# Minibinder edits against Mola mola cystatin-B

The target is cystatin-B from Mola mola.

Target sequence: MLCGGTSAFAEADEKIQKCDHVRAEAEEKAGKKFPEYTAKTYKKQIVAGKNYFIQVHVGGDEYVHLSVFEKLPCNGGEIKLTNIQVSKTQHEPIEYF

Starting binder: SMLMRAFNLGIRMLDILYNMAKELKKRPELGFSEKDLDAFIENFPEAKEIAEAAKTEQERRQTVKNMTSLITAFIEWVIKRLNQ

Backbone model:
Amino acid sequence: MLCGGTSAFAEADEKIQKCDHVRAEAEEKAGKKFPEYTAKTYKKQIVAGKNYFIQVHVGGDEYVHLSVFEKLPCNGGEIKLTNIQVSKTQHEPIEYF
Amino acid sequence: SMLMRAFNLGIRMLDILYNMAKELKKRPELGFSEKDLDAFIENFPEAKEIAEAAKTEQERRQTVKNMTSLITAFIEWVIKRLNQ
Repeated sequence: MLCGGTSAFAEADEKIQKCDHVRAEAEEKAGKKFPEYTAKTYKKQIVAGKNYFIQVHVGGDEYVHLSVFEKLPCNGGEIKLTNIQVSKTQHEPIEYF
Repeated sequence: SMLMRAFNLGIRMLDILYNMAKELKKRPELGFSEKDLDAFIENFPEAKEIAEAAKTEQERRQTVKNMTSLITAFIEWVIKRLNQ
């Protein structure tokens, strides 16, 4: 069975969707509005749901790292920002946290 | 080792539960939500792929915890439906 390139695009869309969903929470936890907000890279874990760890460009040389949890649909499907690391640079790779 | 036995068991359980979820999807009269089944059918192979990429003992320990969480969620979900 062939699996086309749409899987790769779906993964890119995943980080954008999850990242955008938690923007307000991220700004609240960072204590400021972000002049830019663009997901760059991410890592994923499968648990009872999905943990996403996303590198986001937020303006100039500043990046933030987000930890986002998505519940399984059977548990309500809620998507929640669980943690944020501020004042990152582009050269700090996304890691699990 | 105990860790490697738990790790290998977890991977086998993911395969077993994946097949069970697919069989349940073939039997809609059993009343399992198709949306929920689709989520499990997606997550089981993803979890297996991530687990098979684990290299260090620390990564494998975390992977066992992660697989256990997903496995437990599926089993509890099935039991809940059967008790309705």

All structures and binding outcomes here are computed predictions, not measurements.

## 1. E46P

The E46P mutant is predicted to bind far worse than the starting design, which is the initial baseline. Binder E46, in helix 2, forms salt bridges with target K44 and K50 and rests against target I46, all strand residues. The mutant has no reliable pose, plausibly because proline both removes the charge and disrupts the helix.

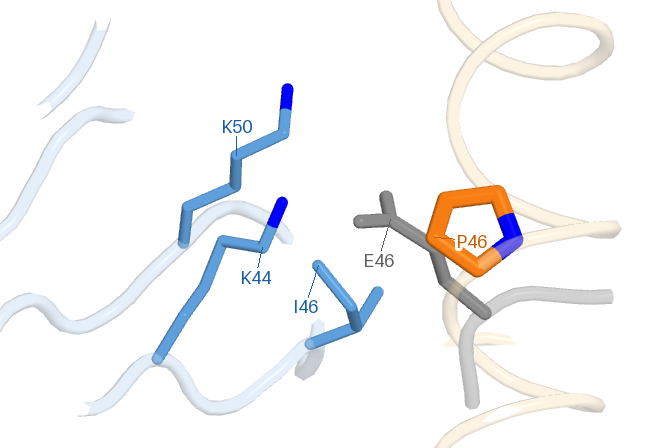
E46P near target K44, I46 and K50, with the old side chain gray, the new one orange and target residues blue. Throughout, dashed lines are the polar contacts of just the one model drawn; a bond that most other predictions lack is treated as absent in the text.

## 2. A39I+N43K

Modelled with the target, A39I+N43K seems a much weaker binder. In the baseline, these helix 2 positions lie against target P73 and I46, respectively. The mutant cannot be placed with confidence. Isoleucine may crowd the proline, or lysine may repel nearby target K50, but the effects cannot be separated.

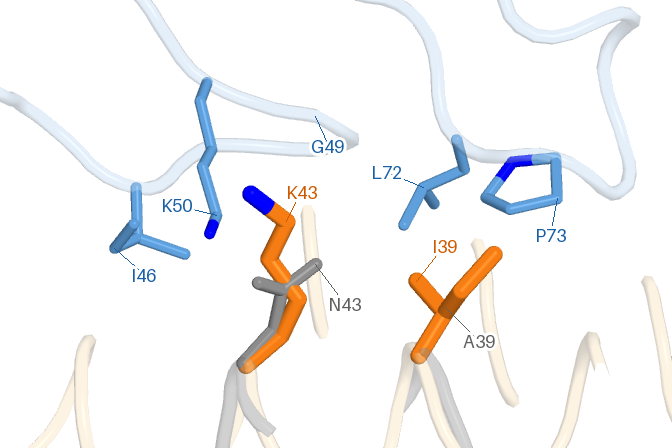
A39I+N43K laid onto the baseline pose, near target I46, K50, L72 and P73.

## 3. A47W

With A47W, predicted recognition of the target is far poorer. Binder A47, in helix 2, sits against target I46, and no dependable pose emerges with tryptophan. The space probably suits a methyl group and cannot hold an indole ring.

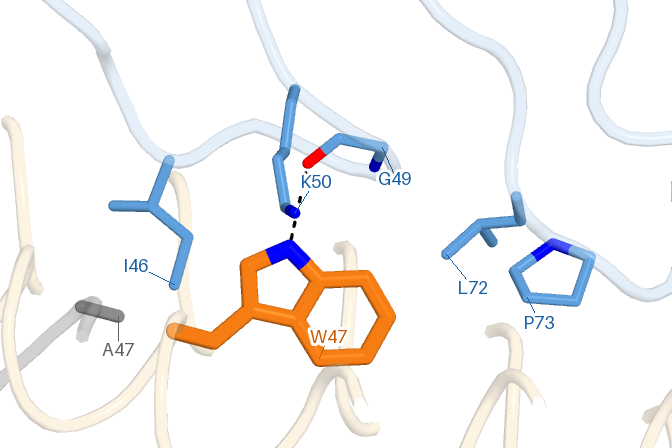
A47W near target I46, G49, K50, L72 and P73.

## 4. W77Y

On this prediction, W77Y strengthens binding, and it becomes the baseline. In helix 3, tyrosine keeps tryptophan's contact with target loop residue C74. Elsewhere, binder I50 gains contact with target G5, T6 and S7. The smaller ring may let the binder settle closer to this N-terminal stretch.

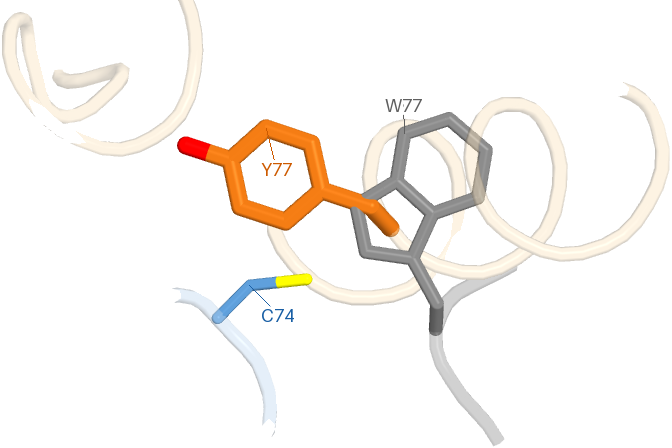
W77Y beside target C74.

## 5. E46D

Against the baseline, E46D is judged far worse in predicted binding. Aspartate keeps the salt bridge to target K44 and the contact with target I46, but loses target K50. The pose shifts, and binder I50 leaves target G5, T6 and S7. In this setting, the shorter acid apparently cannot span both lysines.

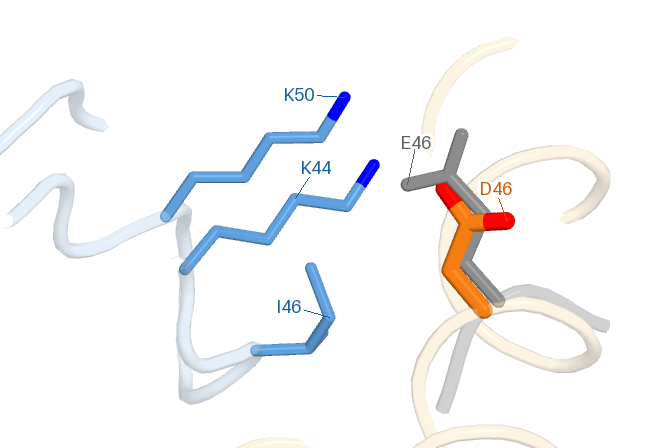
E46D near target K44, I46 and K50.

## 6. E46Q+N66F

The modelled E46Q+N66F mutant appears to bind much more weakly. Glutamine removes the charge that pairs with target K44 and K50, while phenylalanine adds bulk in helix 3 where N66 meets target loop residue V47. Either could explain why no convincing pose is found.

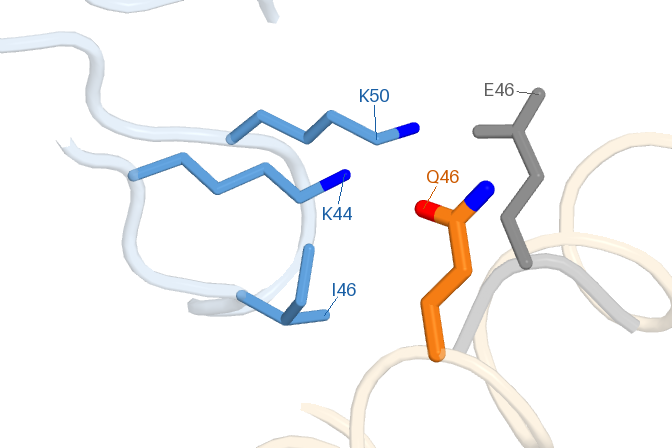
E46Q near target K44, I46 and K50.

## 7. N43D

With N43D, predicted recognition is about the same, and the edit is not kept. Aspartate still touches target I46 and adds a salt bridge to target K50, but binder E42 and E46 lose theirs to that lysine. The new acid seems to exchange partners without a net gain.

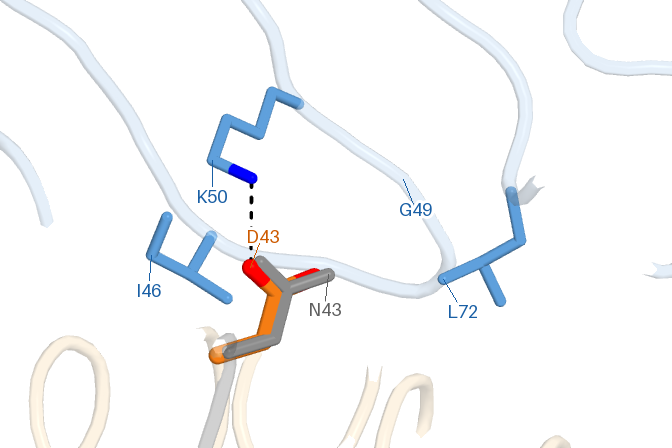
N43D near target I46, G49, K50 and L72.

## 8. S69N+Y77F

S69N+Y77F is expected to weaken binding greatly. Binder S69, in helix 3, lies against target V47 and hydrogen-bonds to the backbone of target A48. Asparagine only grazes them, and binder A73 also loses contact with A48. F77 still meets target C74. The lost contacts suggest that serine fits this loop better, although removing the tyrosine hydroxyl could also contribute.

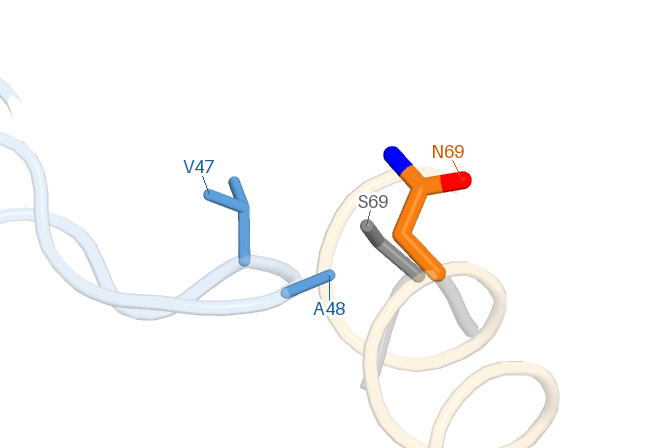
S69N beside target V47 and A48.

## 9. D36V+E46Y

Compared with the baseline, D36V+E46Y has far worse predicted binding. Binder D36, in helix 2, touches target C74 and hydrogen-bonds to its backbone, which a valine side chain cannot do. Tyrosine at binder position 46 cannot form salt bridges with target K44 and K50. The mutant has no trustworthy pose, and either loss could be responsible.

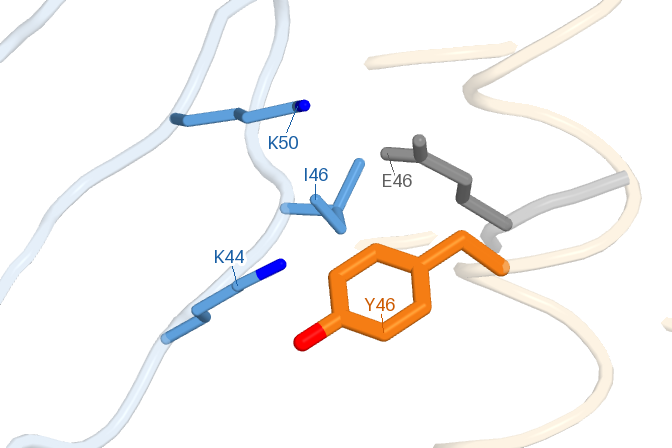
E46Y near target K44, I46 and K50.

## 10. L70M

In the modelled complex, L70M seems a weaker binder. Leucine in helix 3 rests on target V47, whereas methionine reaches both V47 and target I46. The added contact does not explain the decline; perhaps the flexible chain fits less snugly than branched leucine.

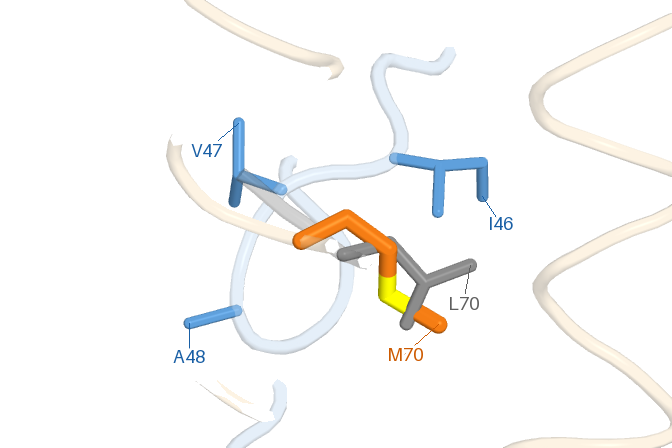
L70M near target I46, V47 and A48.

## 11. E46D+T63L

With E46D+T63L, predicted recognition is better, and both edits join W77Y in the baseline. In helix 3, T63 only brushes target G4 and G5, while leucine settles against G5. Binder D46 now bridges both target K44 and K50 and still touches target I46. Binder N43 gains packing and a hydrogen bond with K50. Binder E59 moves from target G4 to C3, and binder I50 loses target G5.

E46D alone fares much worse on the same baseline, so T63L makes the difference between those mutants. Leucine may cover the exposed glycine backbone and hold a pose in which aspartate reaches both lysines. T63L is not tested alone, so whether aspartate helps is unknown.

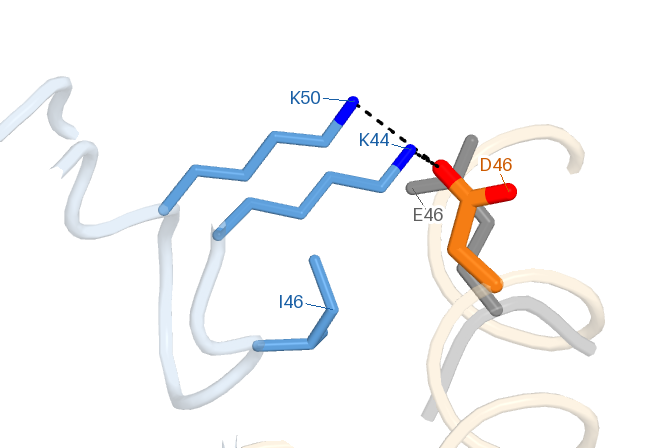
E46D near target K44, I46 and K50.

## 12. A73L

On this prediction, A73L makes binding far weaker. Binder A73, in helix 3, lightly touches target A48 and L72, and the leucine mutant has no reliable placement. The slight contact may reflect a narrow gap with little room to fill.

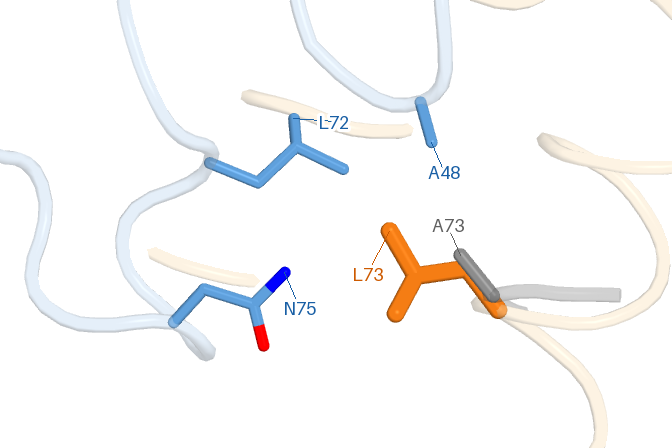
A73L near target A48, L72 and N75.

## 13. R81T

Set against the baseline, R81T is predicted to bind far worse. Neither residue at this helix 3 position makes lasting target contact. Even so, binder N43 loses its hydrogen bond and packing with target K50, and binder E59 loses target C3. The cause is unclear, though threonine's lower helix propensity could act indirectly.

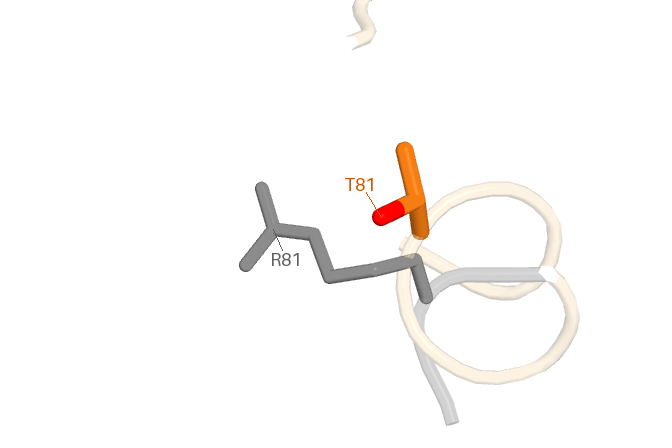
R81T, with no target residue close enough to show.

## 14. Y18E

Modelled with the target, Y18E seems to bind about as well as the baseline, and it is not carried forward. Neither side chain at this helix 1 position consistently touches the target, which probably explains the tolerance for a new charge.

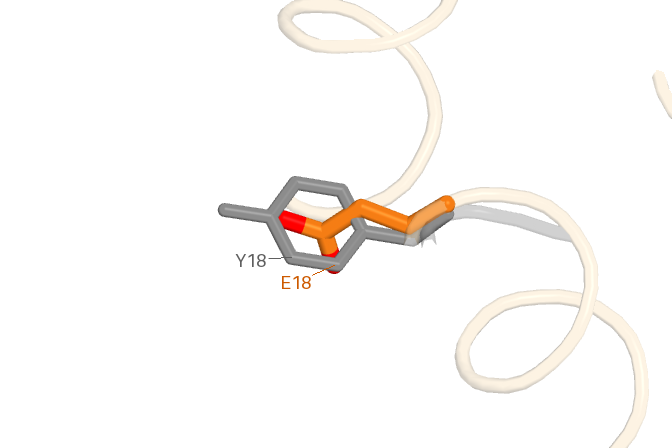
Y18E, with no target residue near enough to draw.

## 15. T72G

With T72G, predicted recognition is much poorer. This helix 3 position has no stable target contact before or after the edit, yet binder N43 and D46 lose their interactions with target K50. Glycine may loosen the helix and so disturb the neighbouring interface.

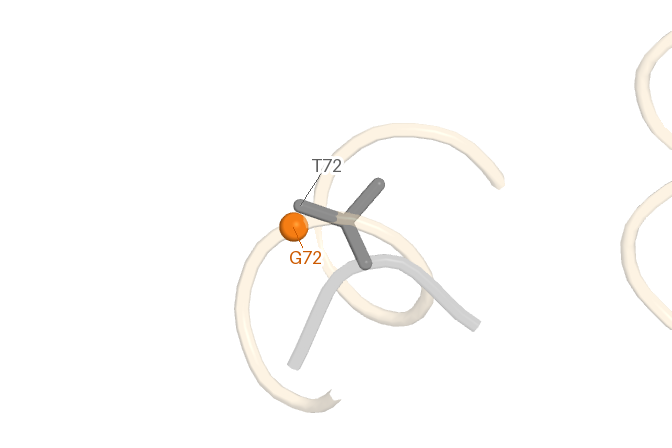
T72G, with no target residue within drawing range.

## 16. L63F

L63F is expected to make binding far weaker. Phenylalanine still contacts target G5, but binder Q62 loses target C3 and binder S69 loses its packing against target V47. The larger ring may push helix 3 out of position.

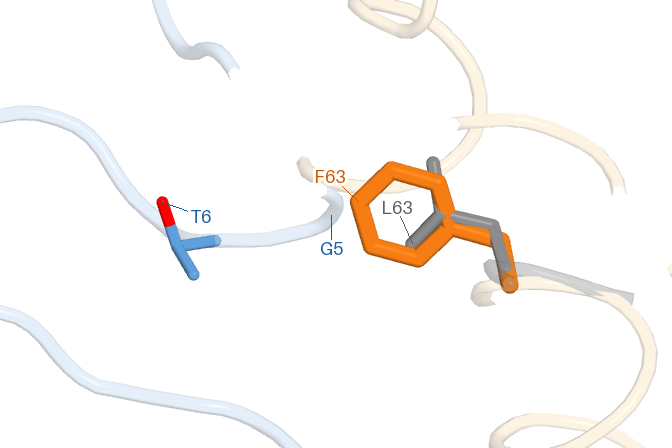
L63F beside target G5 and T6.

## What the target wants

The best design is W77Y+E46D+T63L, with a confidently modelled interface and far better predicted binding than the start.

Final binder: SMLMRAFNLGIRMLDILYNMAKELKKRPELGFSEKDLDAFIENFPDAKEIAEAAKTEQERRQLVKNMTSLITAFIEYVIKRLNQ

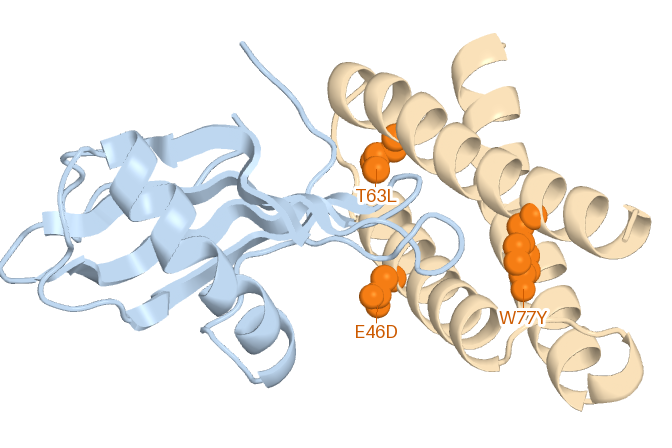
The final complex, with the target pale blue, the binder pale orange and side chains that differ from the start as orange spheres.

The predictions favor an acid at binder position 46 that reaches both target K44 and K50, with binder E42 and N43 also engaging K50. Glutamate does this with T63, while aspartate succeeds only alongside L63. Against the target's N-terminal stretch, leucine is preferred at binder position 63, supported by binder I50, Q58, E59, Q62 and N66.

Around target I46, V47 and A48, the predictions favor compact binder side chains: alanine at 47 and 73, leucine at 70, and probably serine at 69 for its hydrogen bond to the target backbone. At the target's L72–C74 loop, tyrosine is preferred to tryptophan at binder position 77. Binder K35, A39, F40 and the hydrogen-bonding D36 also meet this loop, though their individual contributions are untested.

The predictions argue against enlarging the alanines at 47 and 73, placing phenylalanine at 63, or putting proline or glycine into the contacting helices. Binder positions without target contact also need care: 18 tolerates glutamate, but T72G and R81T both sharply weaken predicted binding.